A phenylalanine on a loop of the target lies against two helices of the starting binder, with acidic residues and a nonpolar patch nearby. The target is the Agenet domain (AGD)-containing P1-like protein of Lotus japonicus, and the binder is a 66-residue miniprotein. Every structure and outcome described here is computed rather than measured.

Target sequence: MSTPPRVYTPGNRVEVMGYEPGFIGSYYEATILTVLDDGRYEVIYKNLVEDEETKIPLKEYLRPQDLRPRPPPVREAIEFKLTQHVDVFINEGWWIGAVAAKDMDRSVYLVYFESTGKAAEYDSSLVRVHQELINGLWYRSDP

Starting binder: MRYIEPDKVREMLPPEDRQPARDRVAEFAERYGGKVPINKAAIYLAMVTGRSLEEMRAILREAAEQ

Modelled complex:
Amino acid sequence: MSTPPRVYTPGNRVEVMGYEPGFIGSYYEATILTVLDDGRYEVIYKNLVEDEETKIPLKEYLRPQDLRPRPPPVREAIEFKLTQHVDVFINEGWWIGAVAAKDMDRSVYLVYFESTGKAAEYDSSLVRVHQELINGLWYRSDP
Amino acid sequence: MRYIEPDKVREMLPPEDRQPARDRVAEFAERYGGKVPINKAAIYLAMVTGRSLEEMRAILREAAEQ
Repeated sequence: MSTPPRVYTPGNRVEVMGYEPGFIGSYYEATILTVLDDGRYEVIYKNLVEDEETKIPLKEYLRPQDLRPRPPPVREAIEFKLTQHVDVFINEGWWIGAVAAKDMDRSVYLVYFESTGKAAEYDSSLVRVHQELINGLWYRSDP
Repeated sequence: MRYIEPDKVREMLPPEDRQPARDRVAEFAERYGGKVPINKAAIYLAMVTGRSLEEMRAILREAAEQ
């Protein structure tokens, strides 16, 4: 039994899943603009721009496997645990990392990024629970 | 659409990120016919160096003019 193909329509809010070397583990918010005859999608990025002077949003043609639906909203406040996988909003997109330390009196997490081997401190407002879509079902990261 | 030569991206990496096991720039170039899209190179460099995306965009745009 195979996984059903993902189908998007114009106006669907998605995330572009980084597949280039160095972008694995990134998620960039976008919206579907056009469904192409060859099965690809034209997307427009929420935050990435073509030109910093004009601020024109970037557009790309992407395959269905390069996209995922926007993850379910998380309604409750979460205090992430040491080692838990999270996404951090940096450089205009979400990047997966792991909680290496936390100081909740200051509302910050130290996050380690396996992709770069580096860690940095981020305000908790920039951190979300990491979620994965597997066979049509969403799973949150767990310690 | 703007592209930059891989060697100009490498020149902006810290020395420890130029090691063969960490040379992701060559893999980038293969996907795009031998050059790297500037907007993605800027993000990559910002992540690796910890410098701002705005700074990386400006530096790469100037480098691409050569």

The phenylalanine is target F23, touched by binder F28 on helix 2 and by K40 and I43 on helix 3. Binder M47 rests on target I90 and W95, while helix 4 forms salt bridges with target D51, E52 and E92. Each trial modifies the template, the best design so far, and is compared with it.

## Trial 1: A46D

A46D is a large regression in predicted binding. Binder A46, on helix 3, only grazes target N91, and the aspartate variant cannot be placed reliably on the target. A carboxylate may be hard to accommodate in a space that suits a methyl group.

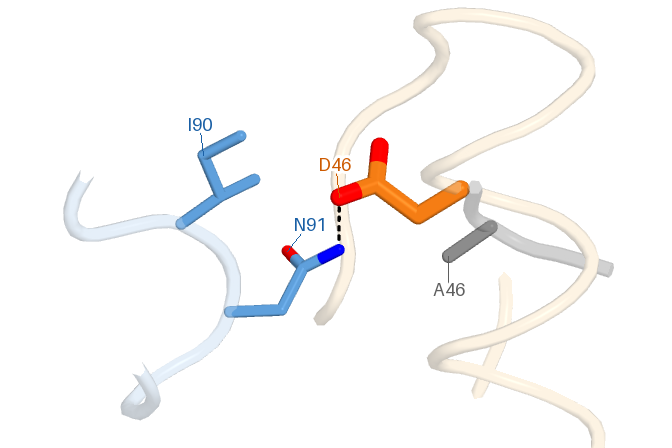
A46D near target I90 and N91, with the old side chain gray, the new one orange and target residues blue. Dashes in these pictures mark polar contacts in a single prediction; the discussion ignores those that don't recur across predictions.

## Trial 2: F28L

Calculations indicate that F28L disfavors complex formation. Leucine keeps the contacts with target E20 and F23, and the binder adds a few elsewhere. The smaller side chain probably covers this loop less well than a flat ring.

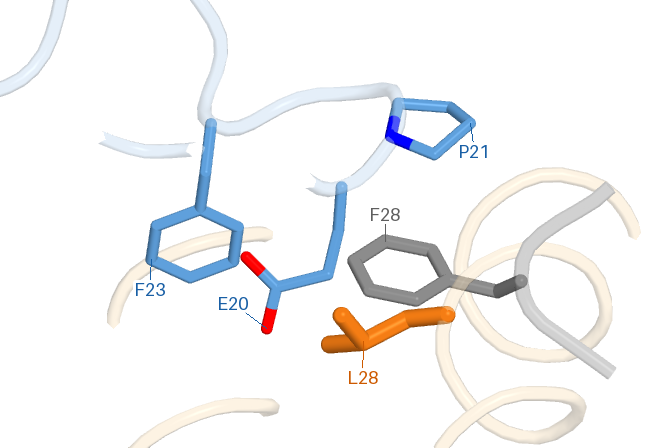
F28L with target E20, P21 and F23.

## Trial 3: Y32F and K40M

Together, Y32F and K40M produce a loss in predicted binding. Binder loop residue Y32 hydrogen-bonds to target E20, and K40 forms salt bridges with E20 and E60. The substitutions remove both polar groups, and no reliable complex emerges. Their separate effects are unresolved here.

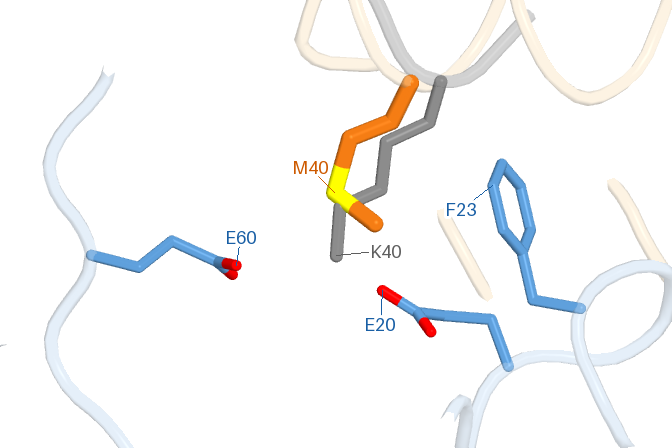
K40M with target E20, F23 and E60.

## Trial 4: N39Y

N39Y renders the binder stickier in the model and joins the template. The helix 3 asparagine only brushes target L58, whereas tyrosine lies against L48, L58 and E60 and hydrogen-bonds to E60. This added reach apparently outweighs the loss of two polar links, binder Y32 to target E20 and binder K40 to target E60.

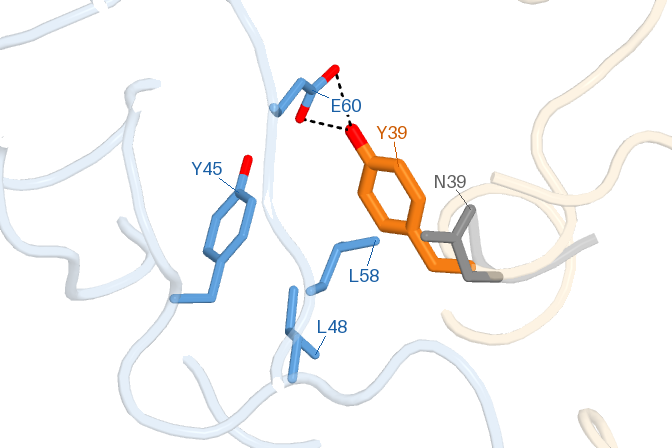
N39Y with target Y45, L48, L58 and E60.

## Trial 5: V48D

V48D is predicted to be unfavorable for binding. This helix 3 position keeps its backbone hydrogen bond to target K118, but the new carboxylate forms no salt bridge. Binder R31 and Y39 lose their packing against target Y19 and L48, respectively, suggesting a small shift in fit.

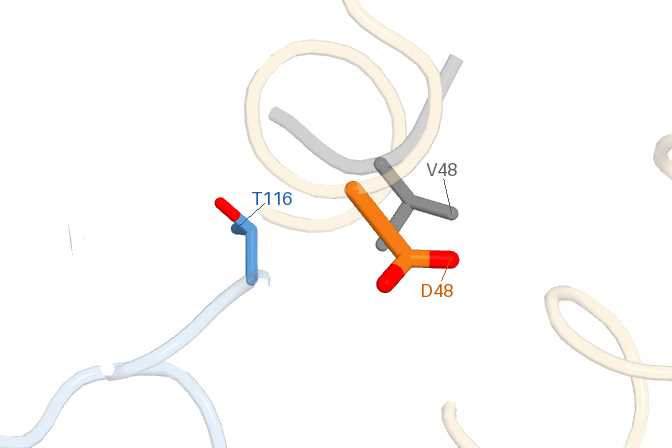
V48D near target T116.

## Trial 6: A46W

A46W falls far below the template in predicted binding. Tryptophan reaches target I90, N91 and W95, but the binder's I43, Y44 and M47 lose contact with target L48, F23 and I90, respectively. The bulky ring seems to gain its contacts by displacing the rest of helix 3.

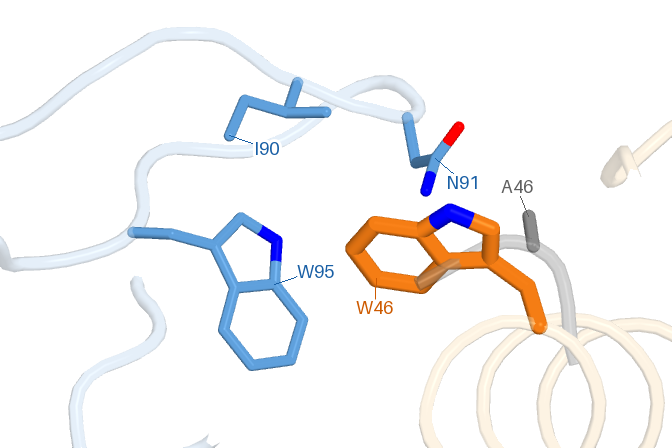
A46W with target I90, N91 and W95.

## Trial 7: R31W

R31W is computed to be about neutral toward complex formation and is not kept. The binder's loop arginine touches target Y19 and pairs with D66, but sits near the like charge of R63. Tryptophan exchanges this mixed electrostatic setting for packing on target Y19, E20 and P21, apparently an even trade.

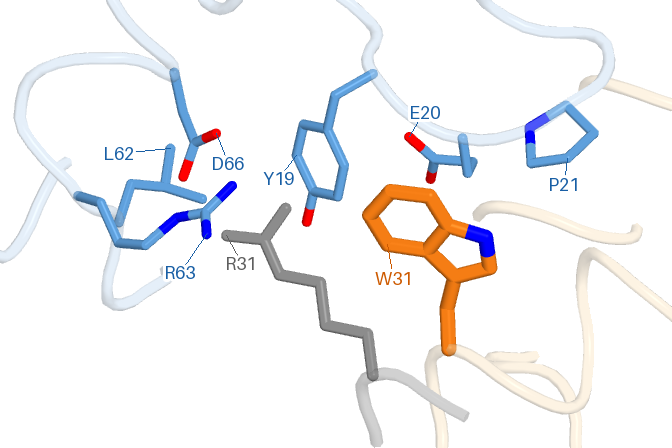
R31W with target Y19, E20, P21, R63 and D66.

## Trial 8: L53R

Introduced into the template, L53R lowers predicted binding. The helix 4 leucine rests on target N91 and E92, whereas arginine touches L48 and forms salt bridges with E52 and E92. These exposed charge pairs may not repay the loss of leucine's compact fit.

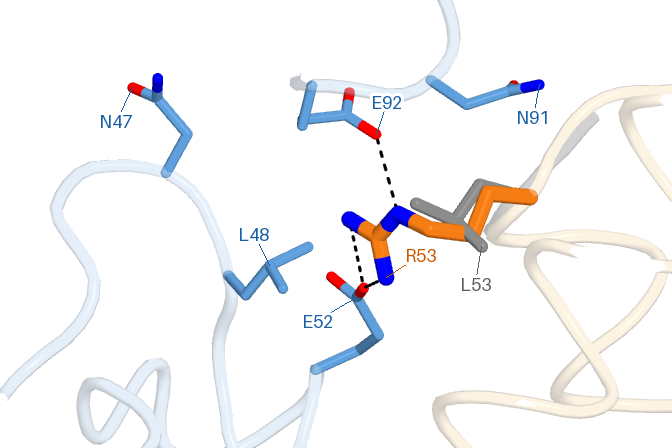
L53R with target L48, E52, N91 and E92.

## Trial 9: F28L and A46P

F28L with A46P leaves the binder far less sticky in the model. The docking becomes uncertain, so the former contacts with target E20, F23 and N91 cannot be followed. F28L is already unfavorable alone, and proline plausibly adds to the damage by distorting helix 3.

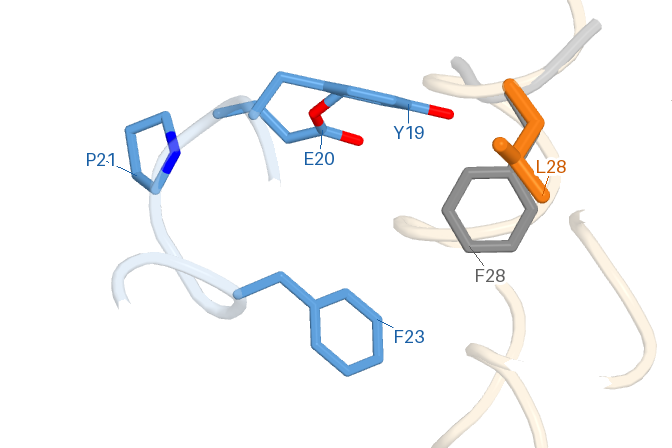
F28L with target Y19, E20, P21 and F23.

## Trial 10: F28H

F28H is unfavorable for predicted binding. Histidine still meets target E20 and F23 and adds a hydrogen bond to the backbone of P21. Taken with leucine, this suggests that the position needs both the size and the nonpolar character of a phenyl ring.

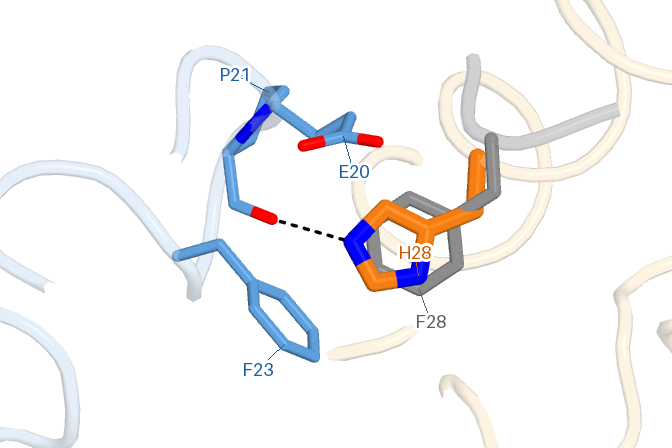
F28H with target E20, P21 and F23.

## Trial 11: R24N and E65R

R24N with E65R is a predicted improvement, and both enter the template. On helix 2, asparagine touches target P21 just as arginine does, while binder position 65 on helix 4 has no lasting target contact in either form. The contacts neither explain the gain nor show which substitution supplies it.

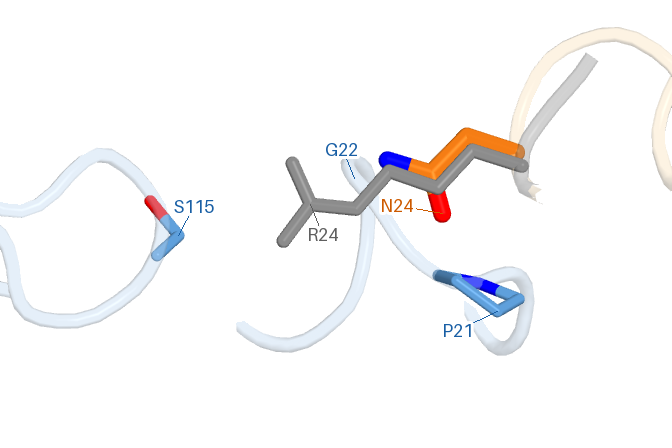
R24N with target P21, G22 and S115.

## Trial 12: D17Y

Calculations indicate that D17Y favors complex formation, and it is carried forward. This binder loop position trades a glancing contact with target K118 for an equally faint one with T116. Binder E54 also comes to touch target E52, despite their like charges. Neither change clearly accounts for the gain.

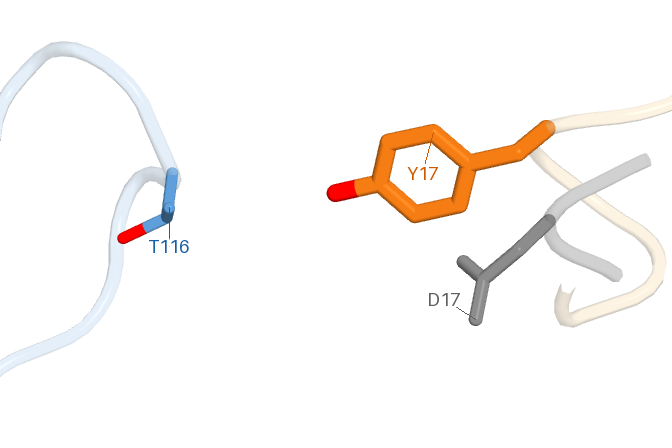
D17Y near target T116, with the old binder laid onto the new pose.

## Trial 13: E27H and R61L

E27H and R61L together produce a gain in predicted binding, and both are kept. On helix 2, histidine retains the contact with target P21 and adds E20. On helix 4, leucine still touches target D51 but gives up the salt bridge. Removing a negative charge near target E20 may help, although neither substitution is tested alone.

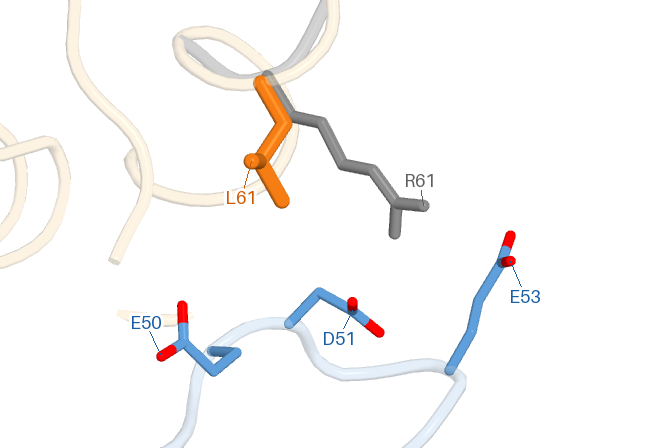
R61L with target E50, D51 and E53.

## Trial 14: K40M

K40M alone makes the modelled binder less sticky. Methionine lies against target E20 and F23 but cannot replace lysine's salt bridge with E20, and binder H27 also loses touch with that glutamate. The position appears to need a charged tip as well as a nonpolar stem, consistent with trial 3.

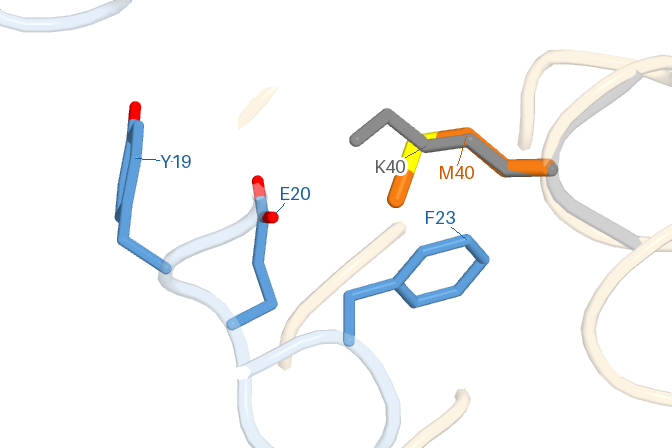
K40M with target Y19, E20 and F23.

## Trial 15: Y17E and V48T

The pair Y17E and V48T is predicted to be unfavorable. Glutamate replaces a faint contact with target T116 by a salt bridge to K118. Threonine hydrogen-bonds to K118 through the backbone, where valine has no steady contact in this template. The added bonds leave the decline unexplained, and either substitution could be responsible.

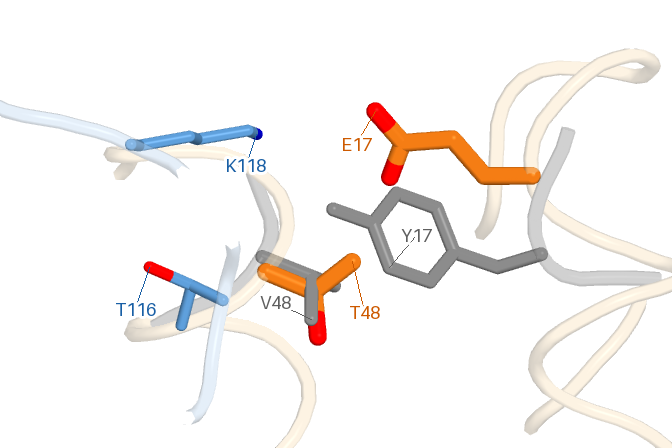
Y17E and V48T with target T116 and K118.

## Trial 16: F28V and I43K

F28V with I43K is a large predicted regression. Valine still touches target E20 and F23, but of isoleucine's partners, target F23, Y28, L48 and W95, lysine retains only Y28. A charge in this nonpolar patch is probably costly, though the smaller side chain at binder position 28 may share the blame.

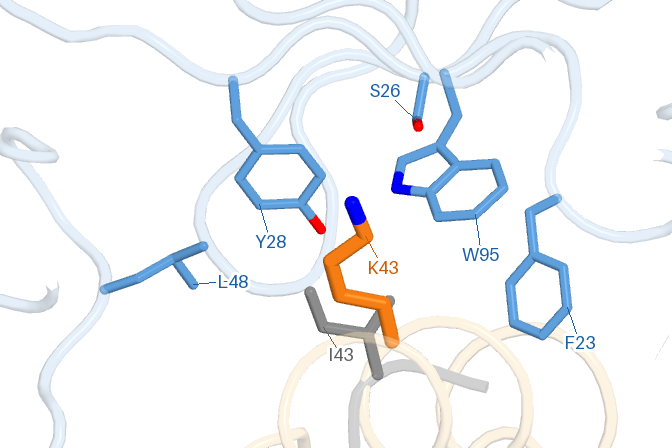
I43K with target F23, Y28, L48 and W95.

## Trial 17: F28I

F28I is computed to disfavor complex formation. Isoleucine meets the same target residues, E20 and F23, and new polar contacts elsewhere do not compensate. As with leucine, a branched aliphatic side chain seems a poor stand-in for the phenyl ring.

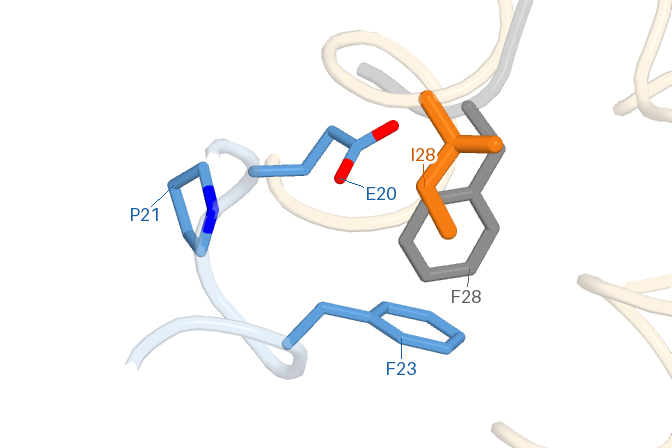
F28I with target E20, P21 and F23.

## Trial 18: Y17E and I59E

Y17E and I59E jointly reduce predicted binding. The faint contact with target T116 disappears, and neither glutamate engages the target steadily. Binder I59, on helix 4, has no steady target contact either, so it might instead support the binder's fold. The two effects cannot be separated.

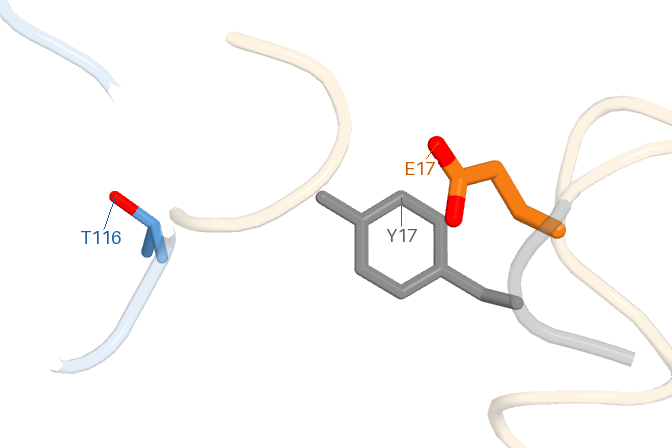
Y17E near target T116.

## Trial 19: N24V

N24V renders the binder much less sticky in the model. Valine still touches target P21, but three contacts elsewhere vanish: binder R31 with target D66, binder Y32 with target E60, and binder Y39 with target L48. A β-branched residue may disturb helix 2 and shift the interface, although the local contact gives no clear explanation.

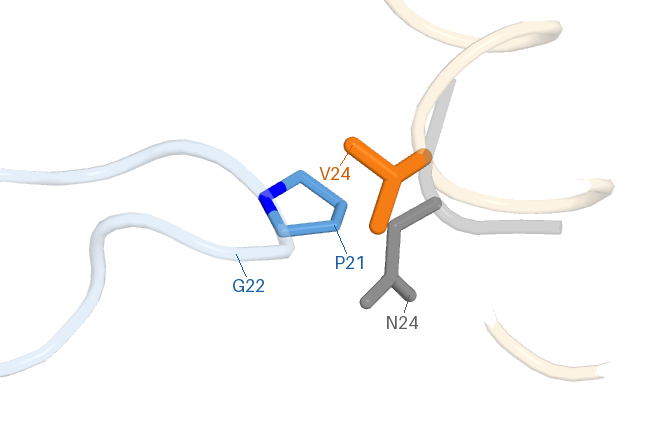
N24V with target P21 and G22.

## The final design

The best design is the template from trial 13, carrying D17Y, R24N, E27H, N39Y, R61L and E65R. Its predicted binding is far better than that of the start, and its interface is modelled with confidence.

Final binder: MRYIEPDKVREMLPPEYRQPARDNVAHFAERYGGKVPIYKAAIYLAMVTGRSLEEMRAILLEAARQ

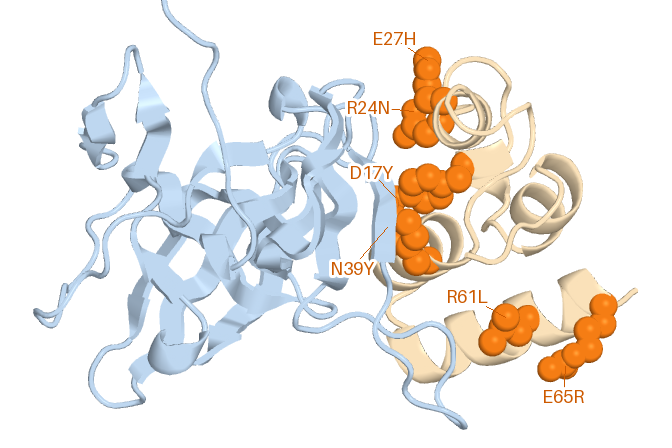
The final complex, with the target pale blue, the binder pale orange and the side chains that differ from the start as orange spheres.

## What the target favors

The predictions favor a nonpolar center around target F23, Y28, L48, I90 and W95. Binder F28, I43, Y44 and M47 cover it, and phenylalanine outperforms leucine, isoleucine and histidine at position 28. Beside this center, binder position 46 does best as a small alanine and position 53 as leucine.

At the rim, the favored side chains combine packing with a polar tip: binder Y39 spans target L48 and L58 and hydrogen-bonds to E60, while binder K40 lies on target F23 and pairs with E20. Binder position 31 accepts arginine or tryptophan. Tyrosine is preferred to aspartate at 17 and asparagine to valine at 24, for less evident reasons, and H27, L61 and R65 are supported only as members of pairs.

The predictions argue against bulk or charge at binder position 46, aspartate at 48, loss of the charge at 40 and, less directly, proline at 46 or lysine at 43. An extra salt bridge or hydrogen bond does not by itself improve predicted binding, particularly when it comes at the expense of existing packing.